# Nanobody mutations against toxin CcdB

The target is toxin CcdB from Burkholderiales genera incertae sedis, possibly one domain of it. The site considered here spans helices, strands and loops.

Target sequence: MARYDVYANPSVRERPHTPFLLDVQNDFIDAIGSRVVIPLRSAADFGPPALRLNPVIEVDGLEYVLDTAALGAIVRSELRQPLANLRIHQPLIAEALDALFGAY

Starting nanobody: QVQLVESGGGSVQAGGSLRLSCAASGSLFGIEKVGWYRQAPGKQRELVAAITNGGSPGYADFVKGRFTISRDNAKNTVYLQMNSLKPEDTAVYYCKALEIITGGKLQIYPYWGQGTQVTVSS

The predicted pose of the binder on its target:
Amino acid sequence: MARYDVYANPSVRERPHTPFLLDVQNDFIDAIGSRVVIPLRSAADFGPPALRLNPVIEVDGLEYVLDTAALGAIVRSELRQPLANLRIHQPLIAEALDALFGAY
Amino acid sequence: QVQLVESGGGSVQAGGSLRLSCAASGSLFGIEKVGWYRQAPGKQRELVAAITNGGSPGYADFVKGRFTISRDNAKNTVYLQMNSLKPEDTAVYYCKALEIITGGKLQIYPYWGQGTQVTVSS
Repeated sequence: MARYDVYANPSVRERPHTPFLLDVQNDFIDAIGSRVVIPLRSAADFGPPALRLNPVIEVDGLEYVLDTAALGAIVRSELRQPLANLRIHQPLIAEALDALFGAY
Repeated sequence: QVQLVESGGGSVQAGGSLRLSCAASGSLFGIEKVGWYRQAPGKQRELVAAITNGGSPGYADFVKGRFTISRDNAKNTVYLQMNSLKPEDTAVYYCKALEIITGGKLQIYPYWGQGTQVTVSS
């Protein structure tokens, strides 16, 4: 598992509105039992996005909304095989994290 | 609606350079992301490079260091400068723009160009 890996949401109840989780944890932080993830939301269910904070990101040809302010930790054992890696979209993801945390 | 036209493709020998252009018929304002994709015969289309509205570029690992994506908002155009070309870069190159409309229900409209052929001979 690596930063920018995309996982299916292990919560079946959440999958209709939150199909995926995006790993944003630094790869050097590998000894802890959790990963910091951000939900990727179905666009149809997402309210008005803040453009820098909530970028639209493509996963397997479909568009999803990065719900950056909903970031949280998940136990590593709940994450299965990654479905994709979004490193090519790193500039959008970095801008979203900067918007969340106020980087200058 | 937004209409995209690619140009700048052609044939070049290995080690050569080409500059692709993606001209938009509408304003690129409100276009959150513009990307270059490529598709070789019998292969899936793959993302090559993308640029944000703010001008921050991202590249696939296989093209890092050889290609540069940029945008010129005054000309409503996104460029892909392709250097040190290899035969493996032979493909049809497509431009994709993503229009995102907010202010109510979120609306997402992808636009694709028709493609431009790049052929790199050894």

Numbering runs sequentially along each chain, not by an antibody scheme. Residues belong to the binder unless marked as the target's. All structures and effects on binding come from computation, not experiment. Each trial is compared with the parent sequence, the best design so far.

## Around CDR2

Trial 1. The starting nanobody has no reliable placement on the target, so its residues have no assignable contacts. What does p.Glu32Leu + p.Thr52Met + p.Tyr59Lys do, across CDR1 and CDR2?

Prediction: The modelled interface deteriorates. Placement stays uncertain, leaving no contacts to explain why.

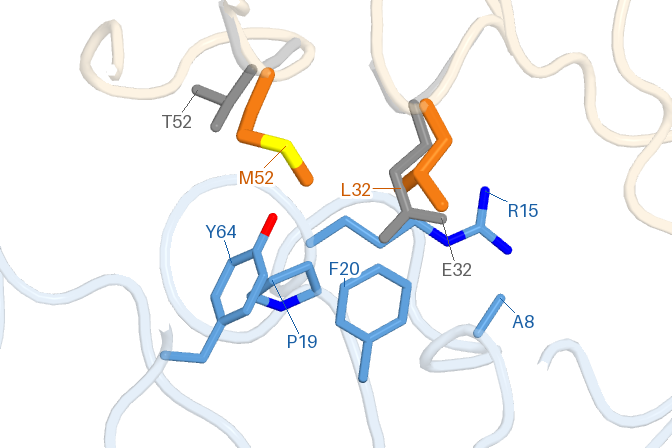
The p.Thr52Met + p.Glu32Leu sites near target Arg15, Phe20 and Tyr64, old binder overlaid on the new pose, with old side chains gray, new ones orange and target residues blue. The close-ups each come from a single predicted structure, whose polar contacts are dashed; the text goes by what most predictions agree on, which may be fewer bonds.

Trial 2. Ser56 in CDR2 and Lys105 in CDR3 have no known partners. What follows from p.Ser56Asn + p.Lys105Arg?

Prediction: Although polarity and charge are preserved, the modelled interface deteriorates, and no dependable pose emerges.

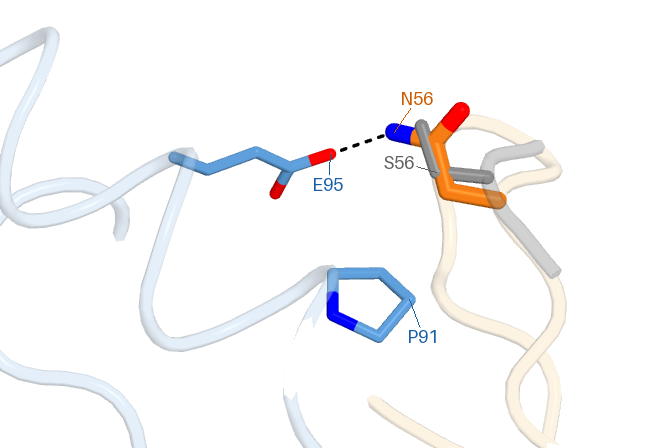
Mutation p.Ser56Asn near target Pro91 and Glu95.

Trial 3. How does p.Ser56Gly + p.Leu106Tyr + p.Ile108Leu fare, changing one CDR2 and two CDR3 residues of unknown contacts?

Prediction: The modelled interface deteriorates, with the binder's position still unresolved.

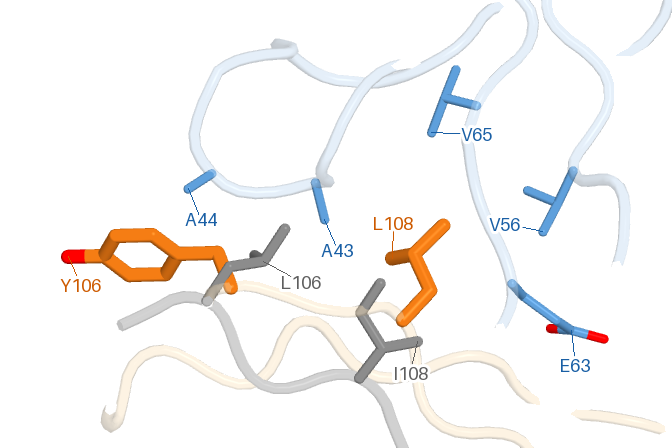
Mutations p.Leu106Tyr + p.Ile108Leu near target Ala43, Val56 and Val65, old binder overlaid on the new pose.

Trial 4. With the same unplaced parent, what comes of p.Glu32Val + p.Ser56Arg?

Prediction: Removing an acid and adding a base makes the modelled interface deteriorate. No trustworthy pose offers a reason.

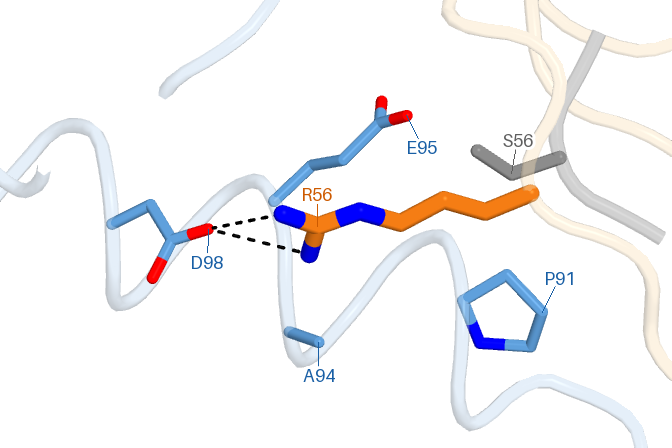
Mutation p.Ser56Arg near target Glu95 and Asp98.

Trial 5. What happens when p.Ser56Tyr + p.Gly58Asn enlarges two CDR2 residues without established partners?

Prediction: Again the modelled interface deteriorates, and docking remains ambiguous.

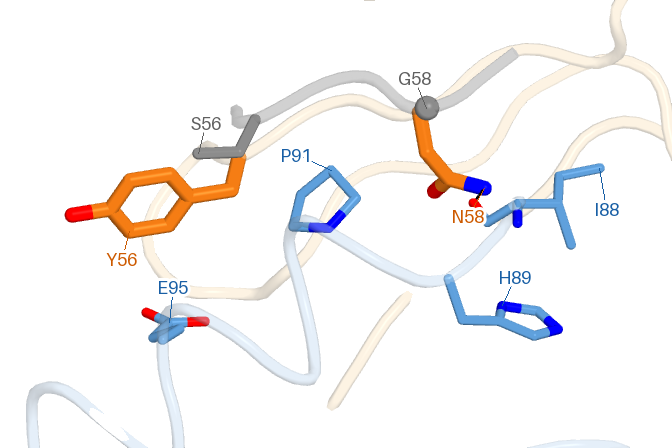
Mutations p.Gly58Asn + p.Ser56Tyr near target Ile88, His89, Pro91 and Glu95.

Trial 6. What if p.Glu32Ile + p.Ser56Phe makes two unplaced polar residues hydrophobic?

Prediction: The modelled interface deteriorates, and the added nonpolar surface finds no definite site.

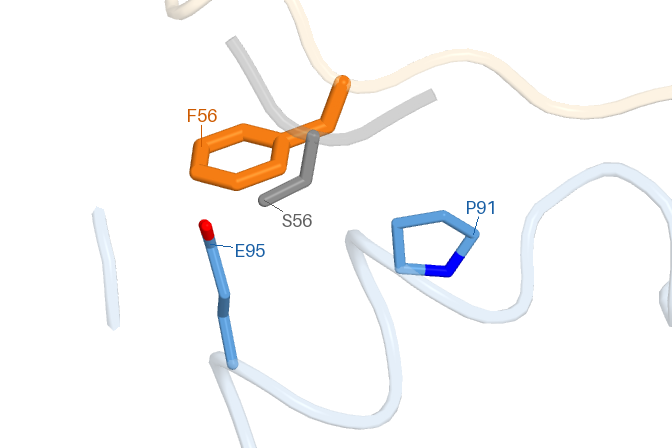
Mutation p.Ser56Phe near target Pro91 and Glu95.

Trial 7. The starting residues still lack assignable contacts. What does p.Glu32Gln + p.Gly54Arg + p.Ser56Asn do?

Prediction: The modelled interface improves, giving a credible pose and a new parent sequence. Gln32 rests against target Pro55, Val56 and Leu92 and hydrogen-bonds to the target's Val56 backbone. Asn56 hydrogen-bonds to target Glu95, while Arg54 lies against target Glu95 and Arg52, despite sharing the latter's charge. These polar contacts may fix the orientation, but no single mutation earns the credit; Asn56 did not suffice in trial 2.

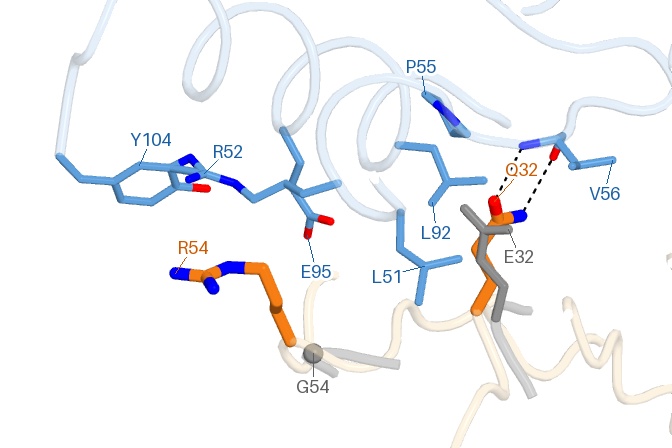
Mutations p.Glu32Gln + p.Gly54Arg near target Arg52, Pro55, Val56, Leu92 and Glu95.

## CDR3 and its neighbouring loops

Trial 8. In CDR3, Thr102 touches target Pro49, and Leu106 touches target Ala43 and Pro49. What results from p.Thr102Ala + p.Leu106Ile?

Prediction: The modelled interface improves, and both mutations are carried forward. The old contacts persist, while Ala102 adds target Leu51 and Ile106 adds target Val65. A smaller side chain and a differently branched one probably fit this nonpolar patch more closely.

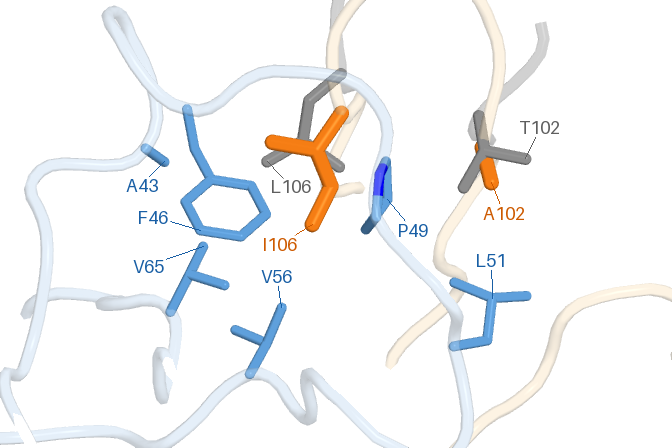
Mutations p.Leu106Ile + p.Thr102Ala near target Ala43, Pro49, Leu51 and Val65.

Trial 9. Gln32 packs against the target and bonds to its Val56 backbone, while Gly104 grazes target Gly47 and Pro48. What about p.Gln32Leu + p.Gly104Gln?

Prediction: The modelled interface deteriorates sharply, losing its defined pose. Leucine's side chain cannot hydrogen-bond, and replacing glycine may also strain the CDR3 turn.

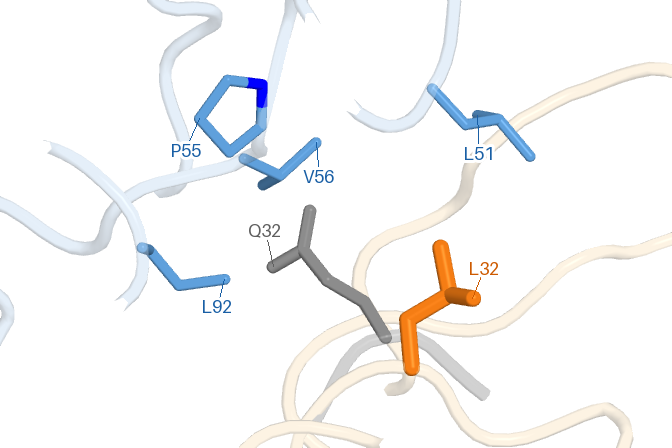
Mutation p.Gln32Leu overlaid on the parent's pose, near target Pro55, Val56 and Leu92.

Trial 10. Pro57 in CDR2 brushes target Pro91, and Ile108 in CDR3 lies against target Val56 and Glu63. How does p.Pro57Ala + p.Ile108Thr fare?

Prediction: A large deterioration leaves the modelled interface without a reliable pose. Threonine offers target Val56 less nonpolar surface, and losing proline may loosen CDR2.

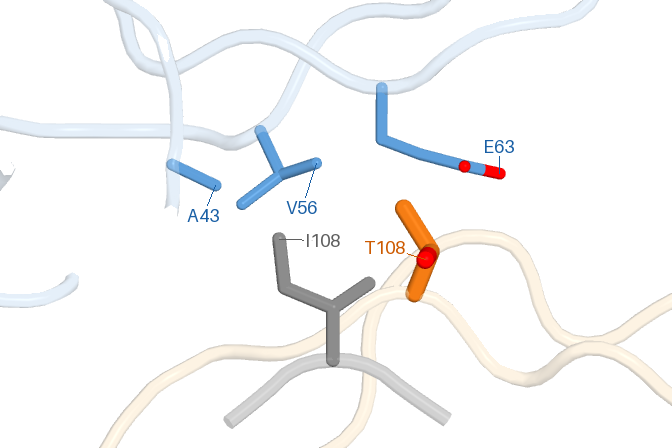
Mutation p.Ile108Thr overlaid on the parent's pose, near target Val56 and Glu63.

Trial 11. Thr52 in CDR2 sits against the target helix at Pro91, Leu92 and Glu95, hydrogen-bonding to the last. Ile108 covers target Val56 and Glu63. What does p.Thr52Ile + p.Ile108Glu do?

Prediction: The modelled interface deteriorates severely, and placement becomes uncertain. Ile52 lacks threonine's hydroxyl, and Glu108 would put an acid beside target Glu63. Either could be responsible.

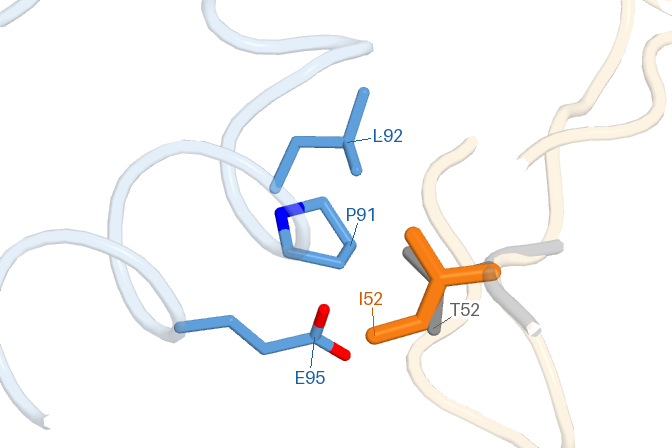
Mutation p.Thr52Ile overlaid on the parent's pose, near target Pro91, Leu92 and Glu95.

Trial 12. Gly103 skims target Pro48, and Ile108 retains its packing on target Val56 and Glu63. What follows from p.Gly103Phe + p.Ile108His?

Prediction: Here the modelled interface deteriorates greatly, with no settled pose. The loop may need glycine's flexibility, or the polar histidine ring may suit target Val56 poorly.

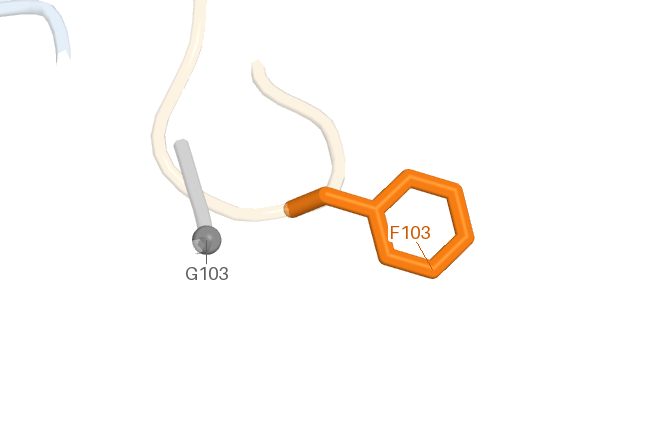
Mutation p.Gly103Phe overlaid on the parent's pose, with no target residue near enough to draw.

Trial 13. Ile100 in CDR3 contacts target Leu51 and Val56, and Ile106 contacts target Ala43, Pro49 and Val65. What comes of p.Ile100Val + p.Ile106Pro?

Prediction: The modelled interface deteriorates steeply and the pose is no longer dependable. Valine removes only one carbon, so proline, which restricts the backbone and lacks an amide hydrogen, is the likelier cause.

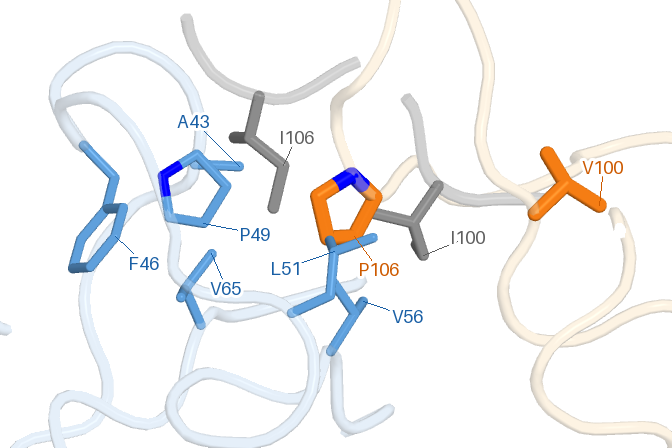
Mutations p.Ile106Pro + p.Ile100Val overlaid on the parent's pose, near target Pro49, Leu51, Val56 and Val65.

Trial 14. Ala102 meets target Pro49 and Leu51, while Lys105 only brushes target Ala44 and Phe46. What is the effect of p.Ala102Val + p.Lys105Trp?

Prediction: The modelled interface deteriorates. Val102 adds target Pro48 to its contacts, but Trp105 finds no lasting partner. Valine may crowd the target loop, or tryptophan may be left exposed.

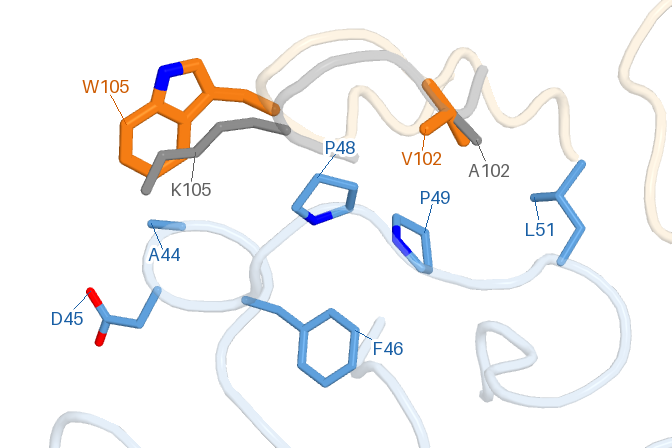
Mutations p.Ala102Val + p.Lys105Trp near target Ala44, Phe46, Pro48, Pro49 and Leu51.

Trial 15. Lys33 in CDR1 hydrogen-bonds to target His89 and leans on target Leu92; Ile100 contacts target Leu51 and Val56. What does p.Lys33Thr + p.Ile100Val do?

Prediction: The modelled interface improves greatly, and this becomes the parent sequence. Thr33 loses the hydrogen bond and only grazes target Leu92, while Val100 keeps both partners. The contacts do not explain the gain, though shorter side chains might let the surfaces settle together. Val100's presence here supports suspecting proline in trial 13.

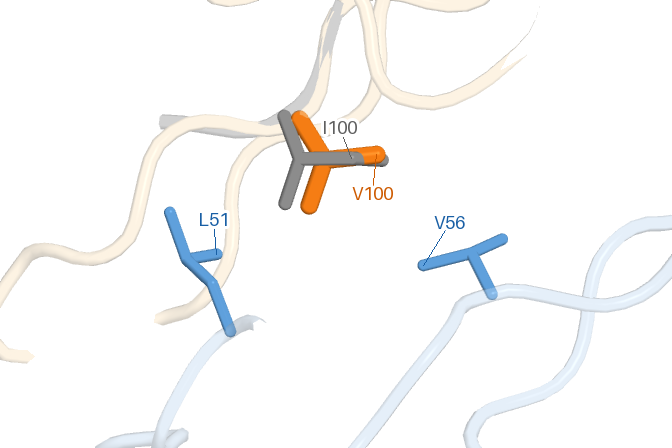
Mutation p.Ile100Val near target Leu51 and Val56.

## The CDR2 and CDR3 sides of the interface

Trial 16. Neither Asn53 in CDR2 nor Gln107 in CDR3 touches the target consistently. What happens with p.Asn53Ser + p.Gln107Glu?

Prediction: The modelled interface is essentially unchanged, and the parent stays. Neither replacement gains a steady partner, which probably explains the tolerance. Elsewhere, framework Asp61 loses its salt bridge to target Arg87 at no evident net cost.

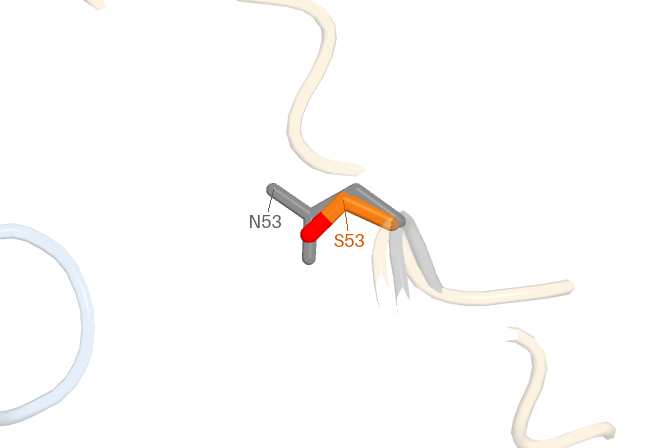
Mutation p.Asn53Ser, with no target residue near enough to draw.

Trial 17. Arg54 rests on target Glu95 near the like-charged target Arg52, and Ile106 spans target Ala43, Pro49 and Val65. How does p.Arg54Gly + p.Ile106Leu, restoring two starting residues, fare?

Prediction: The modelled interface deteriorates. Gly54 makes no steady contact, and Leu106 keeps only target Pro49. The lost packing apparently outweighs any relief from repulsion.

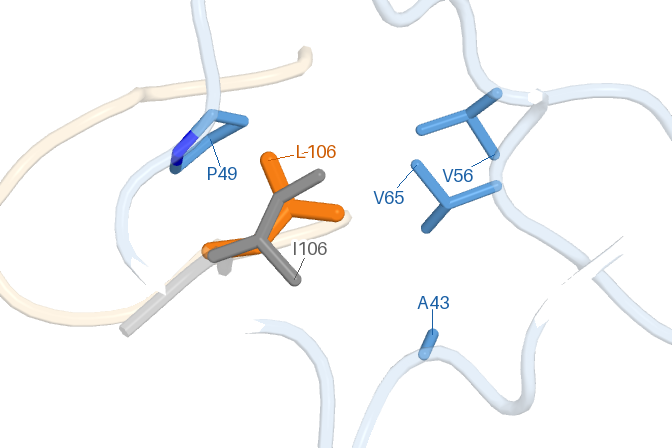
Mutation p.Ile106Leu near target Ala43, Pro49 and Val65.

Trial 18. Asn56 hydrogen-bonds to target Glu95, and Leu98 in CDR3 lies on target Val56. What results from p.Asn56Arg + p.Leu98Asn?

Prediction: The modelled interface deteriorates drastically, leaving no secure pose. Arginine could complement target Glu95 but may be too long, while Asn98 would set a polar group against a hydrophobic residue.

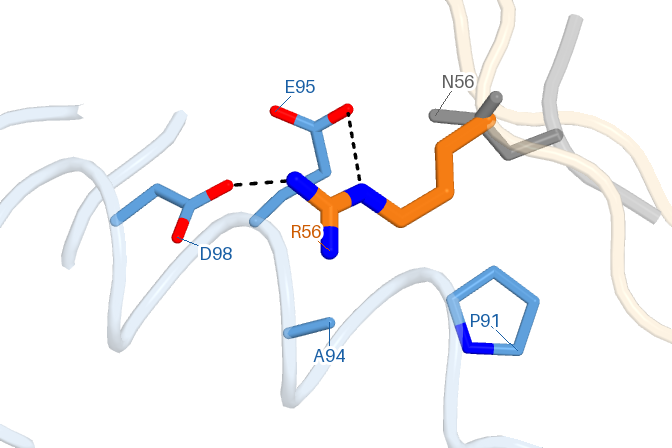
Mutation p.Asn56Arg near target Pro91, Glu95 and Asp98.

## What the target asks of a binder

The best design comes from trial 15 and carries p.Glu32Gln + p.Lys33Thr + p.Gly54Arg + p.Ser56Asn + p.Ile100Val + p.Thr102Ala + p.Leu106Ile. Its modelled interface is confidently placed and far better than the starting one.

Final sequence: QVQLVESGGGSVQAGGSLRLSCAASGSLFGIQTVGWYRQAPGKQRELVAAITNRGNPGYADFVKGRFTISRDNAKNTVYLQMNSLKPEDTAVYYCKALEVIAGGKIQIYPYWGQGTQVTVSS

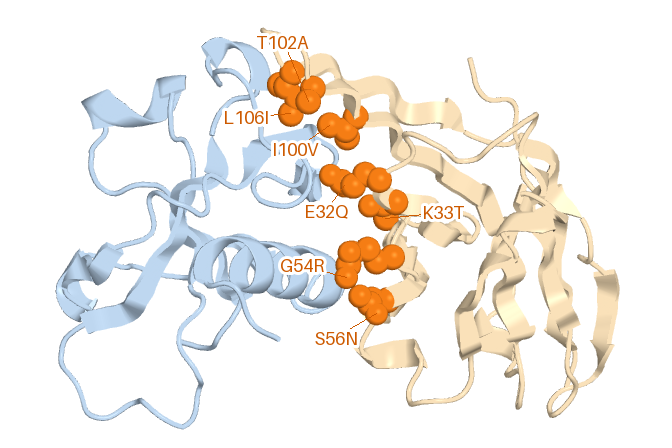
The final complex, with the target pale blue, the binder pale orange and side chains that differ from the start as orange spheres.

The predictions favor compact aliphatic side chains over the target's nonpolar patch. Leu98, Val100 and Ile108 surround target Val56; Val100 and Ala102 meet target Leu51; and Ile106 spans target Ala43, Pro49 and Val65.

Around that patch they favor short or moderate polar side chains: Gln32 bonding to the target's Val56 backbone, and Thr52 and Asn56 bonding to target Glu95. The longer Arg54 also packs on that glutamate, and threonine accompanies the best result at binder position 33.

Several contacts are never tested by direct mutation. Lys96 forms salt bridges with target Glu58 and Glu63. In the framework, Tyr37 hydrogen-bonds to target Glu58, Leu47 contacts target Ile88, and Asp61 pairs with target Arg87.

Since every trial combines mutations, the cautions are inferences. The predictions disfavor hydrophobic replacements at binder positions 32 and 52, polar ones at 98 and 108, proline at 106, and added bulk from 102 to 105.